Side-chain changes in a minibinder against Streptomyces Cas_Csd1

The target, from the Streptomyces CRISPR-associated protein Cas_Csd1: MTTTQPSPAHLCGQLYATLHTLRAIGKRDRQLANDSFLDRAKRHPGPQLREHLKKAGEHLLAARTRGPKHGQAADEVFRAIADFVPPNGRFPDYLDTKSQADFASGFHSQFGKYALTHDALFR

The starting minibinder, 91 residues long: LQESLSFGAAAILETLYEASGDPELKAVLEVVKKIEAAGAPPDSPLGRALGEELLRAAKRLKKSVEKTNDKVARAGLVFVIIDAGLEDEVA

Predicted complex (target, then binder):
Amino acid sequence: MTTTQPSPAHLCGQLYATLHTLRAIGKRDRQLANDSFLDRAKRHPGPQLREHLKKAGEHLLAARTRGPKHGQAADEVFRAIADFVPPNGRFPDYLDTKSQADFASGFHSQFGKYALTHDALFR
Amino acid sequence: LQESLSFGAAAILETLYEASGDPELKAVLEVVKKIEAAGAPPDSPLGRALGEELLRAAKRLKKSVEKTNDKVARAGLVFVIIDAGLEDEVA
């Protein structure tokens, strides 16, 4: 039937969108979607994703403090991390130009889904 | 233990355990709670002992994840590996 799988870079982009959304819900901080942050992350996803994963607990707890709607959305978004972690737990340390396009595609596709669902909570 | 654990590490693992139910993820969570409560420097005798306990629990969780393919438990494994700096030890 289907032989297509998301590339590792695409999954990294989806994970980055998930971490961005969690931070936006918890802290109203949307900097990860800025061009400079996105460019850095797509070039070096391993170091960047590890950095942002270390902050995820802080963002989850902050979202819970904002109220039950924010807490519930953050719990849902945080659990989605499981969908984008590769089986071996490894992220590429660097991406070439073609893989950076896959990262960007994964980011925009996944963030679009979160925005449709949680847009009011980013404010 | 390579690094101090991030703020909220136990909350992350508890949230994932509530969704997963994997008893090896619970075991990792309990060690993380011990580390947070102890507050010992990672290079102290207590910090090293707790780091070794965490490493053993993480290896058991890895084996559990390999058998179950539980994505939620795997997210917990990846998080603790990254947060505690255990990437080379658990791989």

The site spans two helical stretches of the target, R50 to R64 and D75 to D83, and a loop from V85 to F91. At the start, the binder's opening loop and helix 1 lie against target residues including K54, G57, L61 and F78, while its helix 4 meets target R50, K54, A82 and the loop. All structures and binding effects here are computed by a model, not measured. Each step is compared with the reference, meaning the best design so far, and every substitution is in the binder.

Does L16F bring about stronger binding than that of the starting design? Yes, stronger binding is predicted, and this variant becomes the reference. In helix 1, leucine rests against target F78; phenylalanine keeps that contact and also reaches target I81. The larger aromatic side chain probably fills this hydrophobic patch more completely.

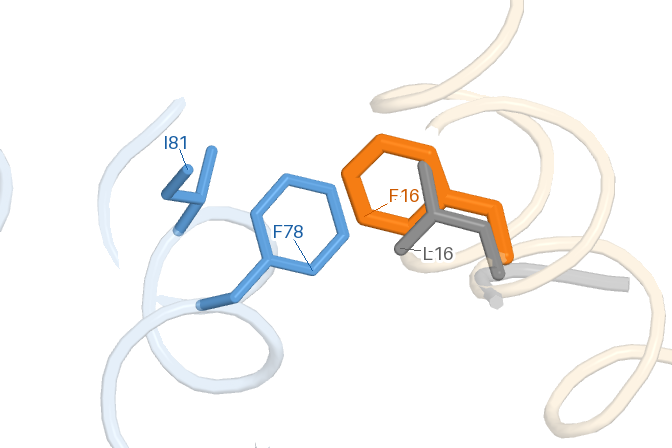
L16F beside target F78 and I81, with the old side chain in gray, the new one in orange and target residues in blue. The close-ups each come from a single predicted structure, whose polar contacts are dashed; the description keeps to bonds found in a majority of the models.

Following R74L, how does the binder compare with the reference? It is predicted to bind worse, so R74 stays. This helix 4 arginine lies against target P87 and hydrogen-bonds to its backbone. Leucine touches target V85 and P87 but cannot make that bond, and binder V78 loses contact with target V85. The added nonpolar contact seems a poor exchange, even with binder K71 now meeting target D83.

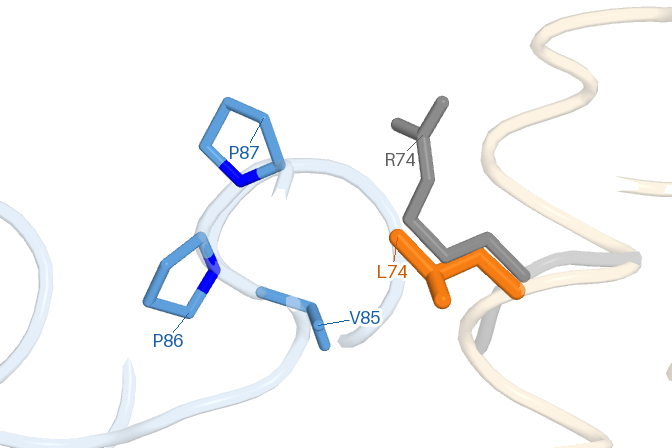
R74L with target V85, P86 and P87.

Are G8S and A11T together likely to make the binder stickier toward the target? No, predicted binding is about the same, and neither is kept. Serine in the opening loop sits more firmly on target G57, and threonine in helix 1 meets target L61 as alanine did. Nearby losses may offset any gain: binder S6 gives up its hydrogen bond to the target K54 backbone, and binder F7 and I12 part from target L61 and A56, respectively.

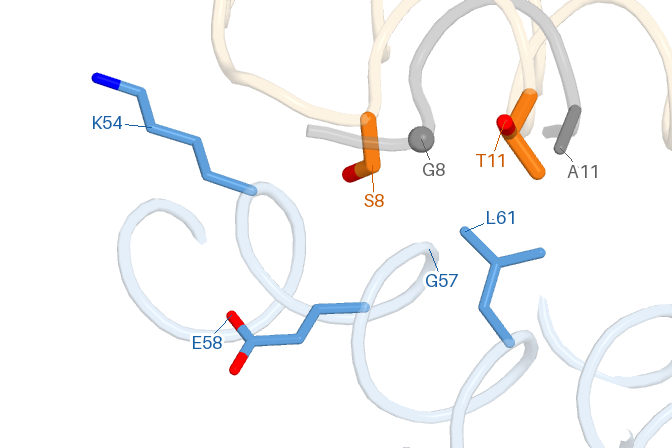
G8S and A11T with target K54, G57, E58 and L61.

Is the interaction likely to be reinforced by F7N with I82W? No, it is predicted to weaken, and the pair is dropped. In the opening loop, F7 covers target E58 and L61, whereas asparagine only grazes G57 and E58. In helix 4, tryptophan keeps isoleucine's contact with target R50 and trades target K54 for L53 and F91. This step alone cannot separate the two effects.

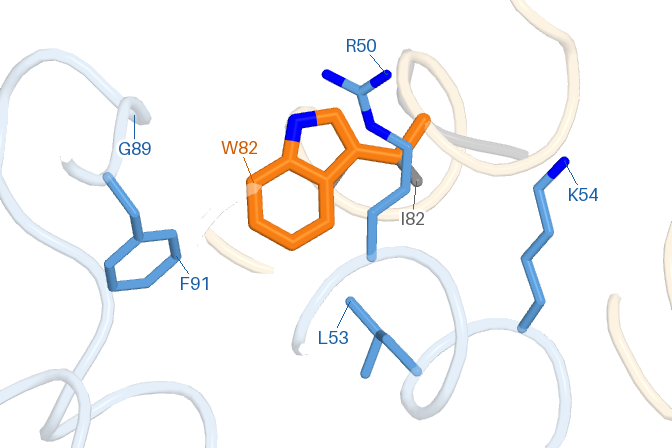
I82W with target R50, L53, K54 and F91.

Is the variant with only F7N a stronger or weaker binder than the reference? It is predicted to be much weaker, so F7 stays. The ring's contacts with target E58 and L61 disappear again, and binder I12 leaves target A56. A small polar amide appears unable to replace that broad nonpolar surface. Since the loss is milder with I82W present, tryptophan may partly compensate for it.

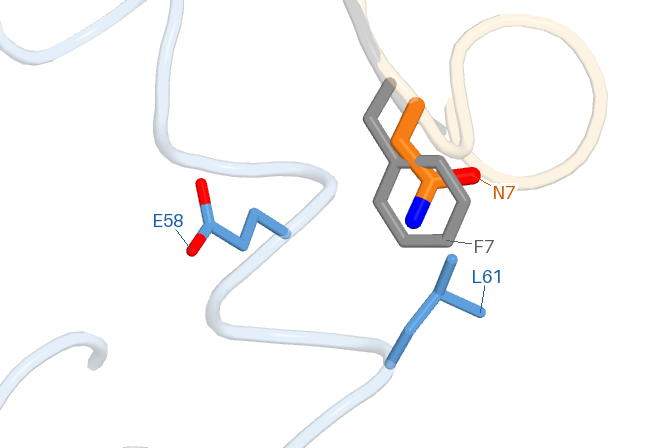
F7N with target E58 and L61.

What effect does D83W have on affinity for the target? Computed affinity falls sharply, and the substitution is discarded. The helix 4 aspartate only brushes target K54, and tryptophan finds no lasting partner. Binder F7 and I12 also lose contact with target E58 and A56, respectively, so the bulky ring may disturb how the binder sits.

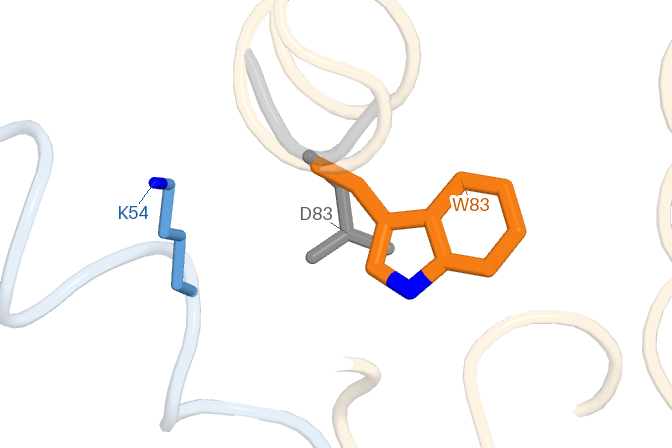
D83W near target K54.

Does F16I give stronger binding than the reference has? No, predicted binding is far weaker, and F16 remains. Phenylalanine spans target F78 and I81, but the isoleucine variant cannot be placed reliably on the target, so there are no new contacts to interpret. Hydrophobic character alone seems insufficient here.

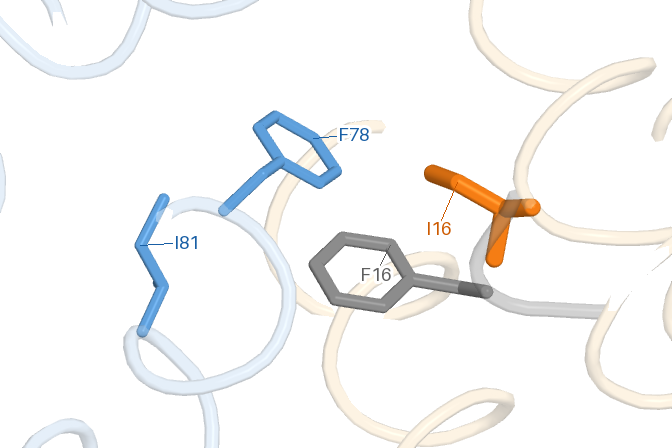
F16I with target F78 and I81.

After F7K and I82Y, how does the binder compare with the reference? It is predicted to bind far worse, and neither is kept. Lysine makes no stable contact where F7 met target E58 and L61, and binder I12 slips off target A56. Tyrosine stays on target R50, adds a backbone hydrogen bond to it, and swaps target K54 for F91. The result resembles F7N, which suggests the missing ring is costly, though tyrosine's share is unknown.

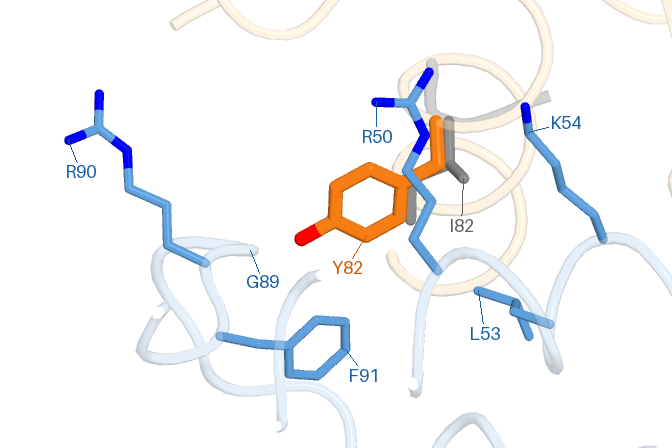
I82Y with target R50, K54 and F91.

Are I12G and A91N likely to make the binder stickier? Yes, it is predicted to be much stickier, and this variant becomes the reference. In helix 1, I12 presses on target A56, G57 and F78, while glycine only skims L60 and F78. At the binder's tail, N91 hydrogen-bonds to the backbone of target N88, where alanine had no steady partner. Binder F79 also gains contact with target F78. Removing bulk may let the surfaces settle together, but either substitution could contribute.

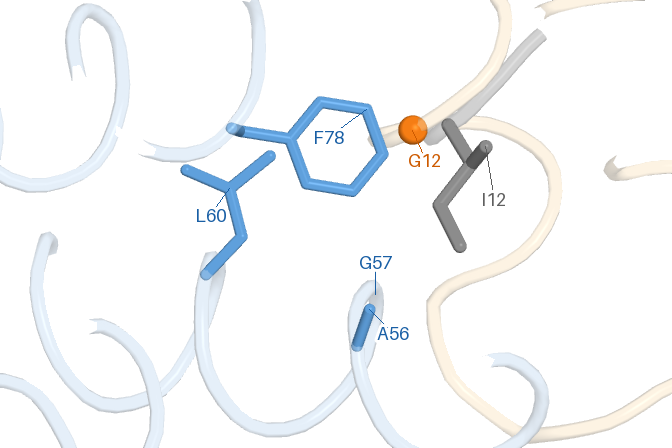
I12G with target A56, G57, L60 and F78.

Is F16Q likely to reinforce the interaction? No, the modelled interaction is badly undermined, so F16 stays. Glutamine touches target F78 but misses target I81, and binder N91 loses its hydrogen bond. New contacts from binder T15 to target R79 and binder V72 to target A82 do not make up the difference. A polar amide probably suits this greasy patch poorly.

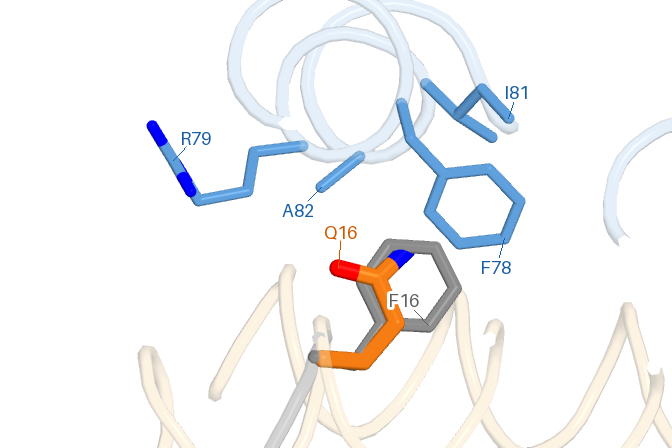
F16Q with target F78, R79, I81 and A82.

Is the K71N variant stronger or weaker than the reference? Neither: it is predicted to be about on par, and is not kept. In the reference, this helix 4 lysine forms a salt bridge with target D83; asparagine instead hydrogen-bonds to the target A82 backbone. Binder R74 gains a bond to the target P87 backbone while binder N91 loses its own to target N88. These polar exchanges appear to balance.

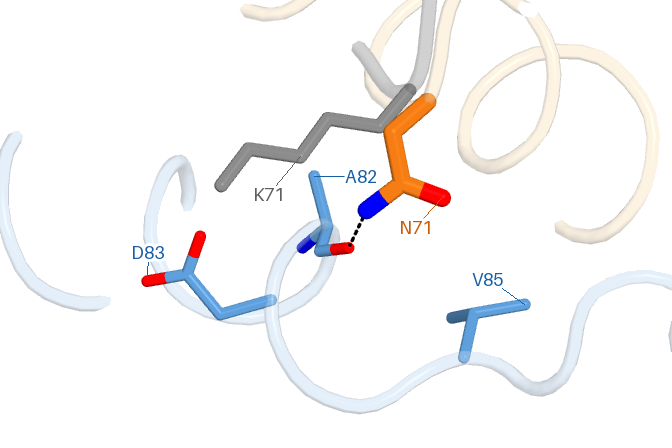
K71N with target A82, D83 and V85.

How does G8H affect affinity? Predicted affinity decreases, and G8 stays. Histidine lies against target G57, E58 and L61, which glycine hardly reaches. However, binder S6 loses its hydrogen bond to target K54, and binder F7 loses both its backbone hydrogen bond and its packing with target E58. The added side chain seems to gain contact at its neighbors' expense.

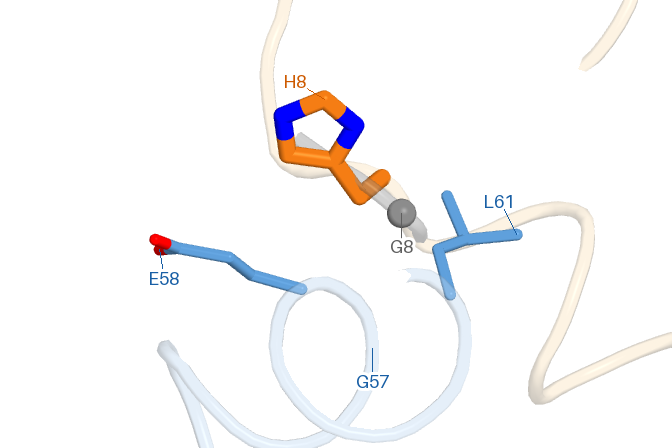
G8H with target G57, E58 and L61.

Do G12A and N91Q bring about stronger binding? No, predicted binding roughly matches the reference, which is retained. Alanine rests on target F78 as binder F79 loses contact with it. Glutamine gives up the hydrogen bond to target N88 and merely brushes target R90. That bond thus looks dispensable, hinting that a small residue at binder position 12 matters more.

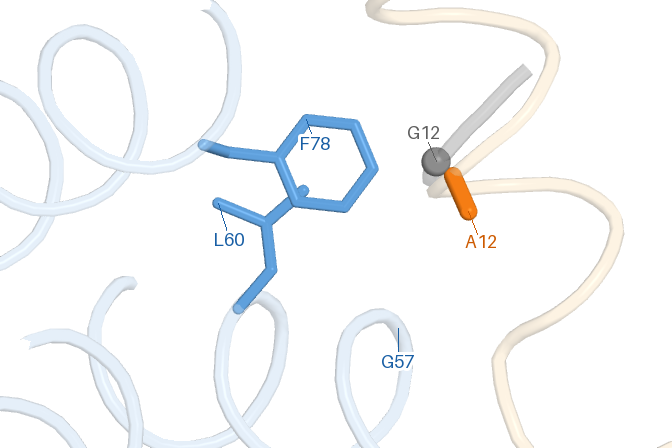
G12A with target G57, L60 and F78.

Following E3V and K71I, how does the binder compare with the reference? It is predicted to bind better, and both substitutions enter the reference. Before the change, E3 in the opening loop only grazes target K54, and valine has no steady contact. Isoleucine gives up lysine's salt bridge and sits at the edge of target A82 and D83. These contacts do not explain the gain, and neither substitution can be credited alone.

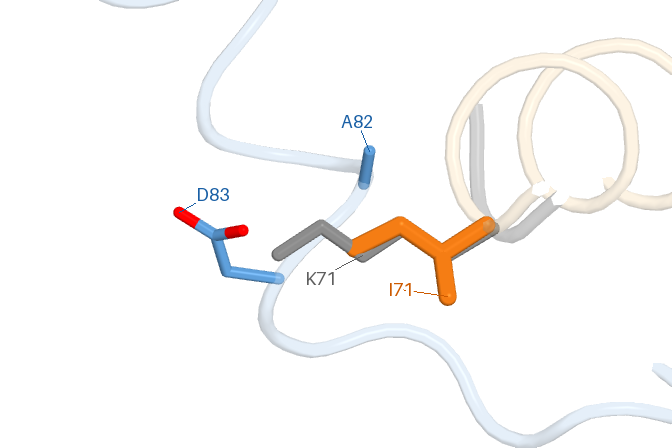
K71I with target A82 and D83.

Are F16I and I82M likely to make the binder stickier? No, it is expected to be far less sticky, and both are dropped. I16 touches target F78 without reaching target I81, while M82 keeps target R50 and F91 but loses K54. The earlier result for F16I alone suggests it could account for the fall, leaving methionine's effect unresolved.

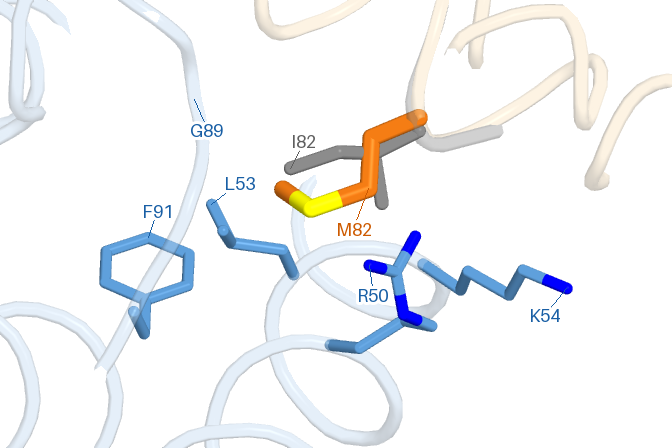
I82M with target R50, K54 and F91.

Is the interaction likely to be reinforced by I81R? No, it is predicted to weaken greatly, so binder I81 stays. This helix 4 isoleucine lightly touches target N88, and arginine makes only glancing contact with target V85, N88 and G89. Binder V78 parts from target G89, and binder N91 loses its hydrogen bond. The long, charged side chain may unsettle the fit against the target loop.

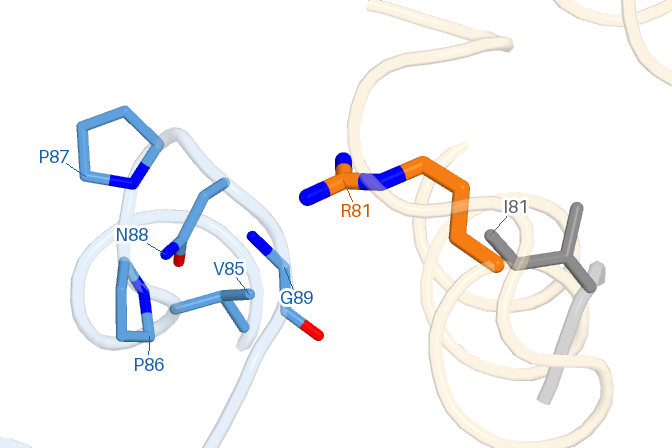
I81R with target V85, N88 and G89.

Is the variant with only N91Q a stronger or weaker binder? Neither, as its computed binding is close to the reference, and N91 is retained. Asparagine lies against target N88 and bonds to its backbone, whereas the longer glutamine holds no stable contact. Again, this attachment at the tail appears to add little.

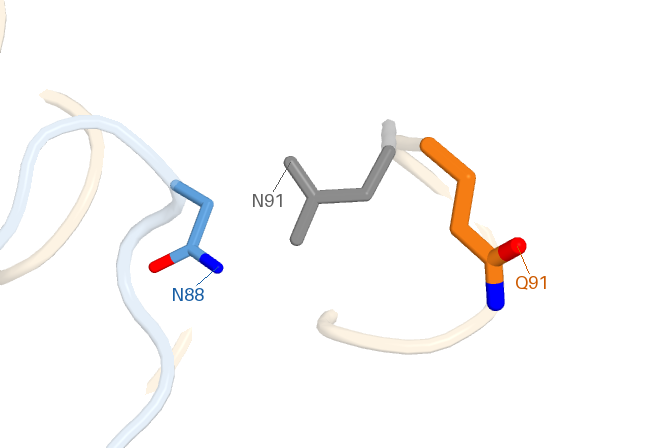
N91Q near target N88.

What do G8N and N91H together do to affinity? Predicted affinity drops steeply, and neither is kept. N8 settles on target L61, while binder F7 loses that contact and its backbone hydrogen bond with target E58. H91 lets go of target N88. Since N91Q sheds the same tail contacts at no clear cost, disruption around F7 is the likelier cause, though it is not isolated.

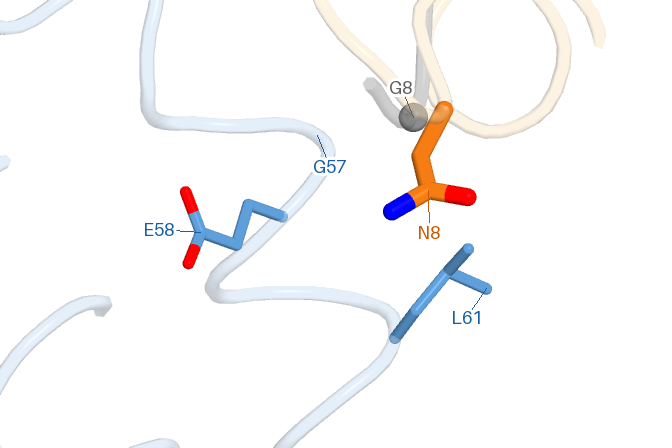
G8N with target G57, E58 and L61.

The best design overall carries E3V, I12G, L16F, K71I and A91N. It is predicted to bind far better than the start, and its interface is modelled with confidence.

Its sequence is: LQVSLSFGAAAGLETFYEASGDPELKAVLEVVKKIEAAGAPPDSPLGRALGEELLRAAKRLKKSVEKTNDIVARAGLVFVIIDAGLEDEVN

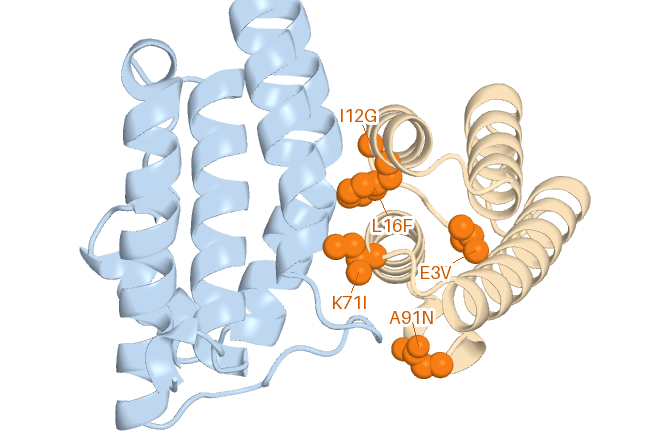
The whole final complex, with the target in pale blue, the binder in pale orange and side chains that differ from the start as orange spheres.

Against this target, the predictions favor aromatic side chains at binder positions 7 and 16: F7 over target E58 and L61, and F16 across target F78 and I81. They also favor small residues nearby. Glycine or alanine suits binder position 12, and glycine suits position 8, where serine appears tolerated. Binder S6 and T15 add hydrogen bonds to the target K54 backbone and to R64.

On binder helix 4, the favored arrangement has R74 beside target P87, with nonpolar A75, V78, F79 and I82 covering the adjoining surface. Alternatives at binder position 82 remain unsettled, since none is tested alone. Binder V3 and I71 are favored as a pair for unclear reasons, and position 91 accepts asparagine or glutamine. The changes to avoid in the binder, by these predictions, are removing either ring at 7 or 16, crowding position 8, replacing R74 with leucine, and putting arginine at 81 or tryptophan at 83, even though the original residues at those last two positions hardly touch the target.